The target was a DUF2262 domain-containing protein from Bacillus.

Target sequence: SLRTANQLMQEQAKWDSSIKSFAANQLIDLAKDRKEQDESAEKQEELTLNQFISRISLESLHVYPQGEFEVYYHDGDLFWGHVIIVTGNINGSFHDAHIAG

Starting minibinder: MESYAEREVRRQYRYARELQRLYREAKGDRRMLRGYLRILEYFYRNGLITENDYVFAFRLYRYALRRLQ

Computed backbone of the complex, before any changes:
Amino acid sequence: SLRTANQLMQEQAKWDSSIKSFAANQLIDLAKDRKEQDESAEKQEELTLNQFISRISLESLHVYPQGEFEVYYHDGDLFWGHVIIVTGNINGSFHDAHIAG
Amino acid sequence: MESYAEREVRRQYRYARELQRLYREAKGDRRMLRGYLRILEYFYRNGLITENDYVFAFRLYRYALRRLQ
Repeated sequence: SLRTANQLMQEQAKWDSSIKSFAANQLIDLAKDRKEQDESAEKQEELTLNQFISRISLESLHVYPQGEFEVYYHDGDLFWGHVIIVTGNINGSFHDAHIAG
Repeated sequence: MESYAEREVRRQYRYARELQRLYREAKGDRRMLRGYLRILEYFYRNGLITENDYVFAFRLYRYALRRLQ
């Protein structure tokens, strides 16, 4: 039904926002360390949580038994093309965020 | 049932995750950074992480040392 479709769309936006926020909080310091090792112009502006969140984009989602999930994000050049991986459970618990490549 | 390739990728992700945990613990302490580098080199020599993971981790190591000077 249309109500169910609207609920799924609303839930997706909430989940995406929550997962991205978790990833940003877990990884922002690593992203800042990586940014500061670049030898670009003198003082680059400080990377914010909002900039982190806006630069990453969903690549794929994997759901496993008992509500476990893995979400993969394109890194938006924050980590030299490494993938951002978030694991957690659909009950609202987030376990880990890390990069790999 | 996940494929062989999927299992291999997940194994490598576990080692990459461990390196990131160790970096967070070590980046403010020169002695701990020496330990971090030894583990990083071990993981790479034994094929437990990719070259991309190694290069990224090594550059973080160099940055952290520079910051402590």

All structures and outcomes here were predicted by computation, and none was measured.

The first mutant changed binder Arg21 to His and Asn52 to Lys. Arg21, in helix 1, had no steady target contact, while Asn52, in helix 3, grazed target His82 and Gly101. With these mutations, predicted binding improved. His21 hydrogen-bonded to target Asp96, and Lys52 lay against His82 and Gly101, its longer side chain reaching the Gly81 backbone with a hydrogen bond. Either could have helped, and this mutant became the current lead.

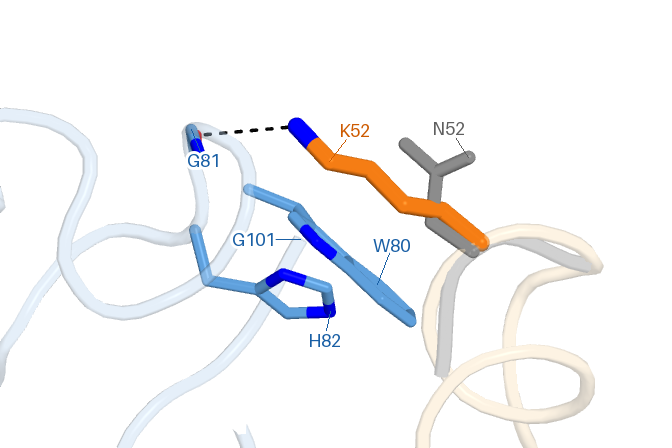
Asn52 to Lys, with the old side chain gray, the new one orange, and target Trp80, Gly81, His82 and Gly101 blue. In every panel, a dashed line is a polar contact in that particular model; the text goes by what most predictions agree on, which may be fewer bonds.

Next came Tyr13 to His and Arg67 to Ile. Tyr13, in helix 1, rested on target Tyr72, Ile85 and Ala100, and Arg67, in helix 3, brushed Asp33. For this mutant, predicted binding strength shrank sharply. No reliable binding pose emerged. Histidine may be too polar for that hydrophobic patch, though its effect was not isolated.

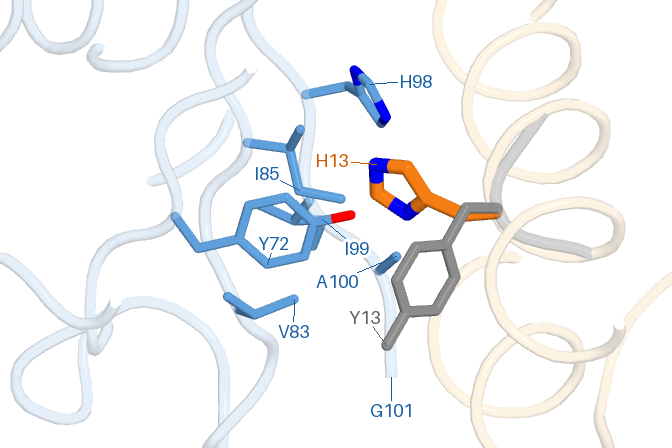
Tyr13 to His, near target Tyr72, Ile85 and Ala100.

In helix 1, Arg10 to His was paired with Lys27 to Met. Arg10 hydrogen-bonded to target Tyr64 and formed a salt bridge with Glu70, as Lys27 did with target Asp33. The pair produced far weaker modelled binding. The binder could not be placed with confidence, plausibly because neither replacement offered those acids a long, positively charged partner.

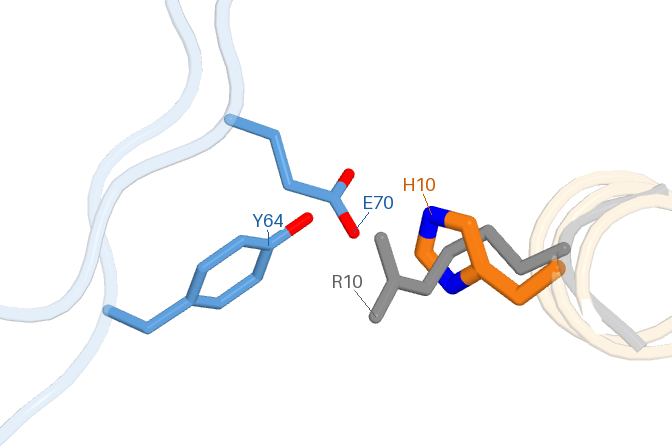
Arg10 to His, near target Tyr64 and Glu70.

Tyr13 to Ile revisited the residue lying on target Tyr72, Ile85 and Ala100, alongside Arg45 to Ala, off the interface in helix 2. With both, predicted binding weakened greatly. The pose was uncertain, leaving no contacts to show which mutation was responsible.

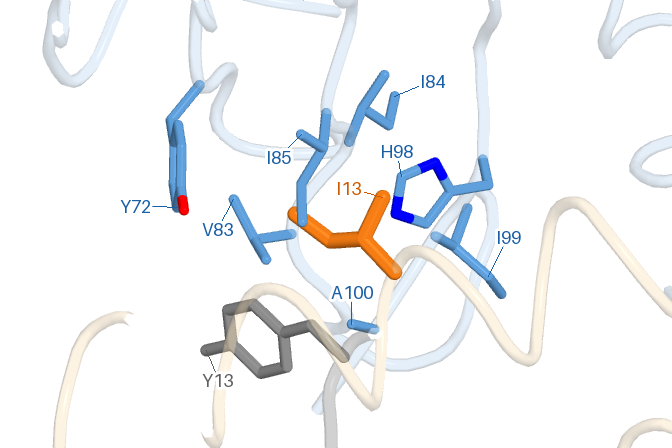
Tyr13 to Ile, near target Tyr72, Val83, Ile85 and Ala100.

Glu2 to Met, Arg59 to Gly and Tyr63 to Leu were made together. Loop residue Glu2 had no regular target partner. In helix 3, Arg59 leaned on target Gln37 and Trp80, and Tyr63 lay along target Asp33, Glu36 and Gln37, hydrogen-bonding to Glu36. For this mutant, computed binding strength grew, making it the current lead. Met2 stayed off the interface, Gly59 only grazed target Gln37, and Leu63 still met target Asp33 and Glu36. Binder Tyr13 and Ala16 gained packing with target Val83 and Ala100, respectively. Smaller side chains on helix 3 may have let helix 1 settle closer.

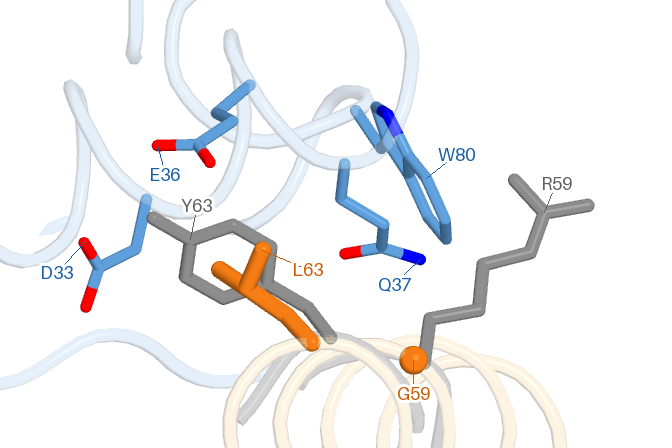
Tyr63 to Leu and Arg59 to Gly, near target Asp33, Glu36, Gln37 and Trp80.

Lys52 to Ser and Gly59 to Arg followed. Lys52 engaged target Gly81, His82 and Gly101, whereas Gly59 scarcely reached target Gln37. What these mutations produced was much weaker predicted binding. No dependable pose was found. Serine was probably too short to replace lysine, and restoring Arg59 may have undone a closer fit.

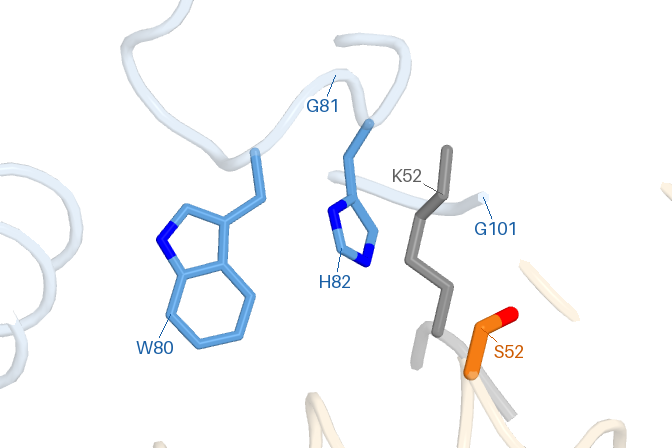
Lys52 to Ser, near target Trp80, Gly81, His82 and Gly101.

Another mutant combined Gln20 to Met, His21 to Asn and Gly59 to Asn. Gln20, in helix 1, sat against target Leu30, His98 and Ile99 and hydrogen-bonded to the Ile99 backbone. His21 bonded to target Asp96, and Gly59 skimmed target Gln37. With all three, expected binding fell steeply. The binder's placement was doubtful. Methionine cannot reproduce glutamine's amide hydrogen bonding, which offered one possible cause.

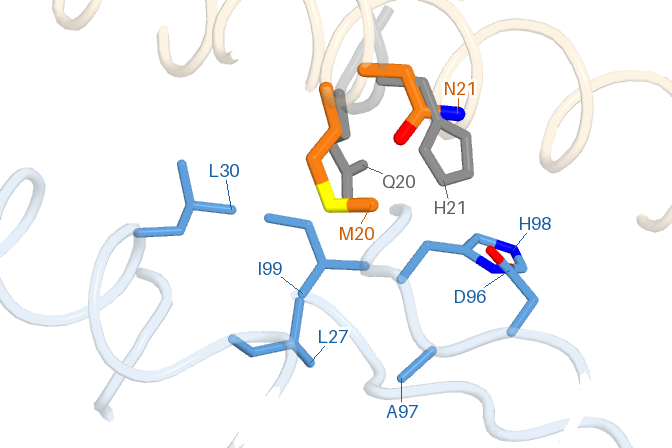
Gln20 to Met and His21 to Asn, near target Leu30, Asp96, His98 and Ile99.

Val9 to Arg was then tried with Tyr13 to Ile, both in helix 1. Val9 had no steady target contact, and Tyr13 covered target Tyr72, Val83, Ile85 and Ala100. For this mutant, predicted binding strength grew greatly, and it became the current lead. Arg9 hydrogen-bonded to the backbone of target Gly101, and Ile13 kept nonpolar contact with target Ile85 and Ala100. Binder Lys52 gained packing against target Gly81, while binder Ala16 lost target Ala100. Arginine's reach may have supplied the gain. Ile13 had fared badly alongside Ala45 in an earlier lead, so the accompanying changes evidently mattered.

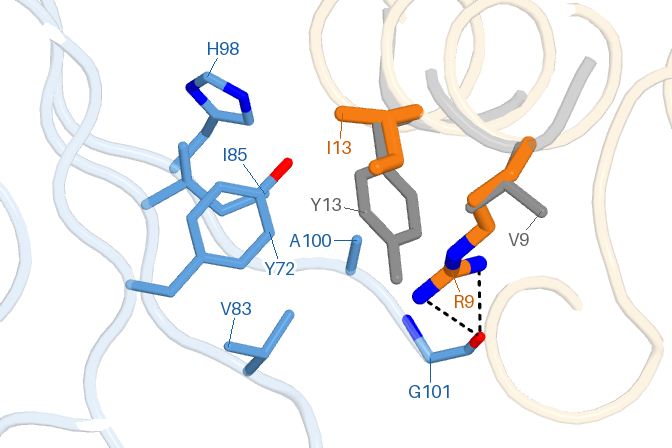
Tyr13 to Ile and Val9 to Arg, near target Tyr72, Ile85, Ala100 and Gly101.

Glu18 to Ile and Ala26 to Ser in helix 1, with Arg30 to Leu in helix 2, replaced binder residues lacking steady target contacts. Together they produced far weaker computed binding. No trustworthy pose remained, and direct contacts did not explain the loss.

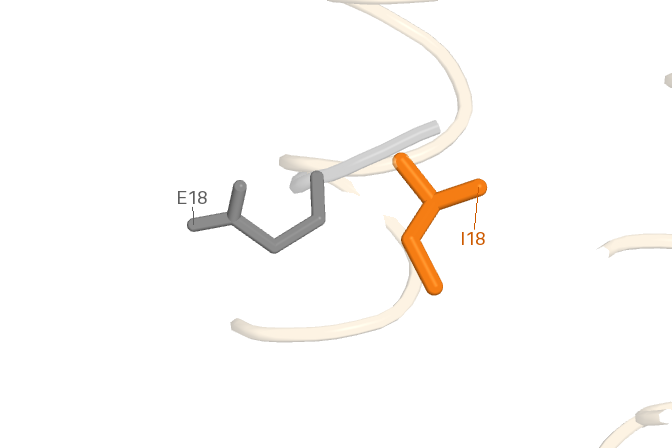
Glu18 to Ile, with no target residue close enough to draw.

Leu22 to Ala, in helix 1, and Arg30 to Leu also altered binder residues outside the interface. With this pair, predicted binding weakened severely. The bound arrangement was unresolved. Trimming a leucine or removing a charge might have disturbed the binder's own fold.

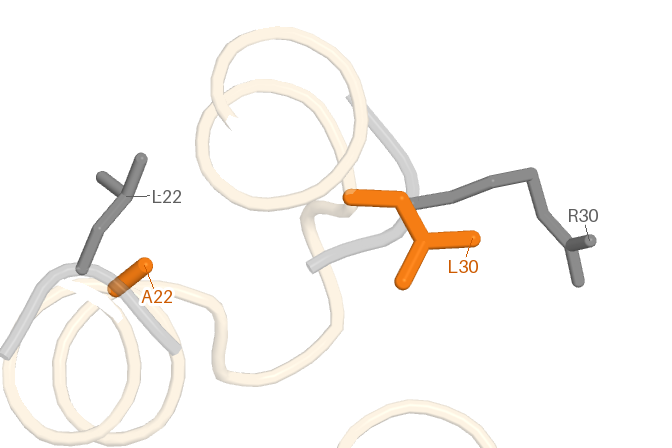
Leu22 to Ala and Arg30 to Leu, with no target residue close enough to draw.

Glu18 to Ile was next paired with Gly28 to His, in a binder loop. Neither original residue consistently touched the target. For this mutant, modelled binding strength shrank greatly. The replacements also stayed off the interface, yet binder Arg9 and Thr50 lost their contacts with target Gly101, and Arg10 lost its salt bridge to target Glu70. This suggested an indirect shift in the binder's shape or seating.

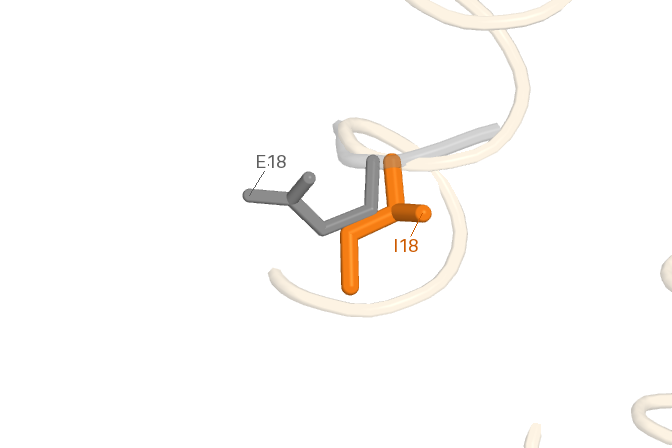
Glu18 to Ile, with no target residue near enough to show.

Tyr15 to His and Glu18 to Ile changed helix 1 residues without regular target partners. They produced much weaker predicted binding. The pose was unreliable, and contacts gave no explanation. Every mutant carrying Ile18 had fared poorly, although none tested it alone.

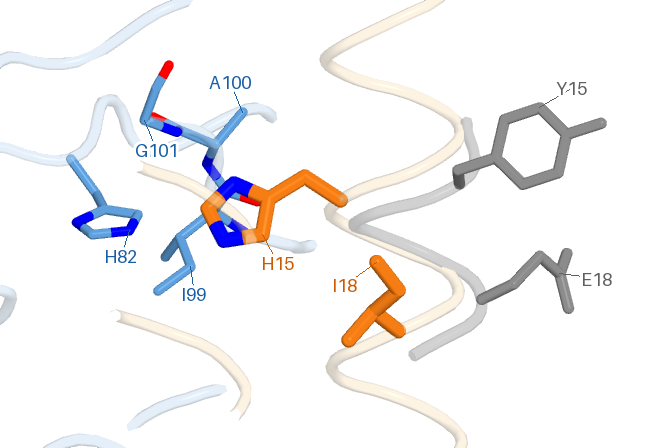
Glu18 to Ile and Tyr15 to His, with target His82, Ile99, Ala100 and Gly101.

In helix 3, Phe56 to Tyr accompanied Arg67 to Glu. Phe56 nestled among target Leu30, Arg34, Phe79, Trp80, His82 and Ile99, and Arg67 by now formed salt bridges with target Asp33 and Glu36. With these mutations, expected binding weakened drastically. No convincing complex emerged. The largely hydrophobic pocket may not accept a hydroxyl, and glutamate would probably repel the target's acids.

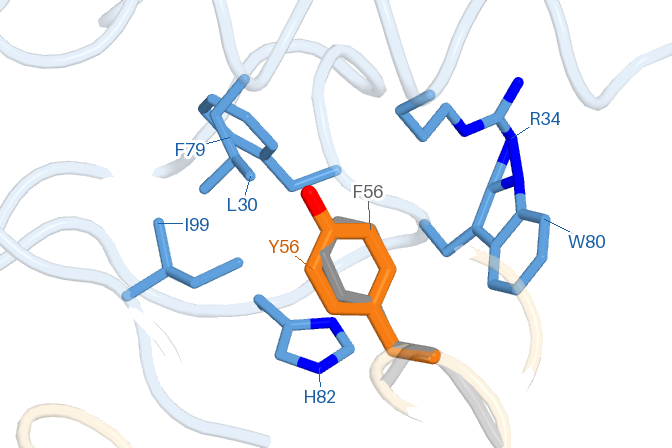
Phe56 to Tyr, among target Leu30, Arg34, Phe79, Trp80, His82 and Ile99.

Arg30 to Leu, off the interface, was combined with Leu63 to Trp, where leucine lay against target Asp33 and Glu36. For this mutant, predicted binding strength dropped steeply. Its placement was uncertain. Tryptophan might have crowded the target helix, but binder Leu30, seen only in poorly faring mutants, was also suspect.

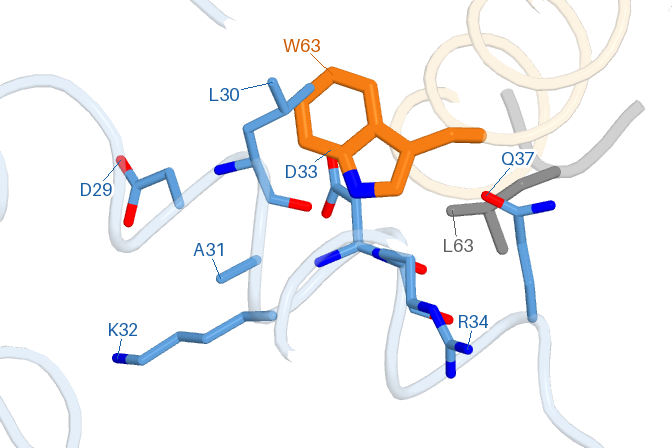
Leu63 to Trp, near target Asp33, Arg34 and Gln37.

Asp53 to Thr and Leu60 to His both altered helix 3. Asp53 hydrogen-bonded to target His82 and the Gly101 backbone, and Leu60 rested on target Leu30 and Asp33. The result was far weaker modelled binding. No pose could be trusted. Threonine may have missed the carboxylate's hydrogen bonds, and histidine may have suited target Leu30 poorly.

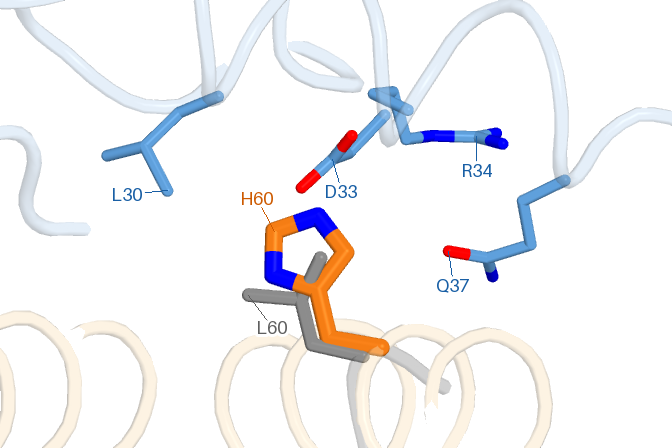
Leu60 to His, near target Leu30, Asp33, Arg34 and Gln37.

Glu8 to Ile and Arg24 to Leu were made in helix 1. Glu8 had no steady target contact, and Arg24 brushed target Gln26, Leu27 and Ala97. With both, predicted binding weakened greatly. Neither replacement held a target contact. The binder's Gly59 backbone gained a hydrogen bond to target Gln37, while Asp53 lost its packing against target Gly101. These small shifts did not readily explain so large a loss.

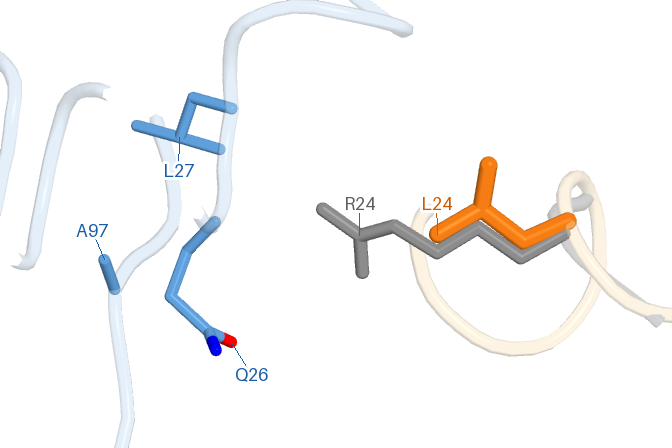
Arg24 to Leu, near target Gln26, Leu27 and Ala97.

The best design overall was the current lead, predicted to bind far better than the start. It carried Glu2 to Met, Val9 to Arg, Tyr13 to Ile, Arg21 to His, Asn52 to Lys, Arg59 to Gly and Tyr63 to Leu.

Final sequence: MMSYAERERRRQIRYARELQHLYREAKGDRRMLRGYLRILEYFYRNGLITEKDYVFAFGLYRLALRRLQ

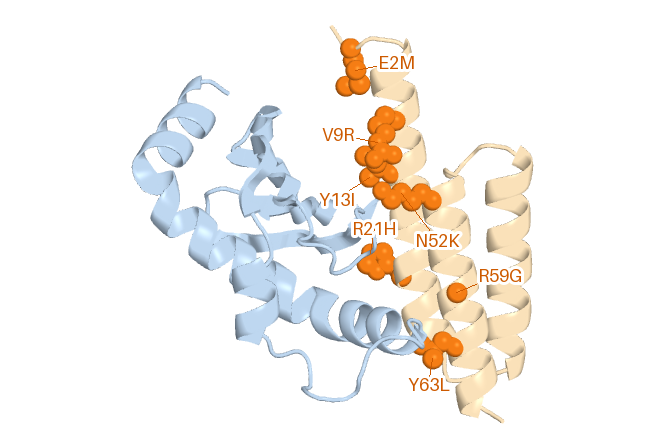
The final complex, with the target pale blue, the binder pale orange and side chains that differ from the start as orange spheres.

The predictions favored a binder that engaged this target through helices 1 and 3. Nonpolar side chains suited Phe56 in the pocket around target Phe79, Trp80 and Ile99, Leu60 against target Leu30, and Ile13 on target Ile85 and Ala100. Around them, basic or hydrogen-bonding binder residues met the target's acids: Arg10 at Glu70, Arg17 and His21 at Asp96, Tyr23 and Lys27 at Asp33, and Arg67 at Asp33 and Glu36. Binder Arg9, Gln20, Lys52 and Asp53 supplied polar groups that reached the target's backbone, and the smaller Gly59 and Leu63 were favored in combination.

The predictions disfavored mutants that added polarity at the nonpolar positions, removed those salt bridges or backbone hydrogen bonds, or replaced outlying binder charges such as Glu18 and Arg30 with hydrophobic residues. Because mutations always came in groups, each single-position preference remained an inference.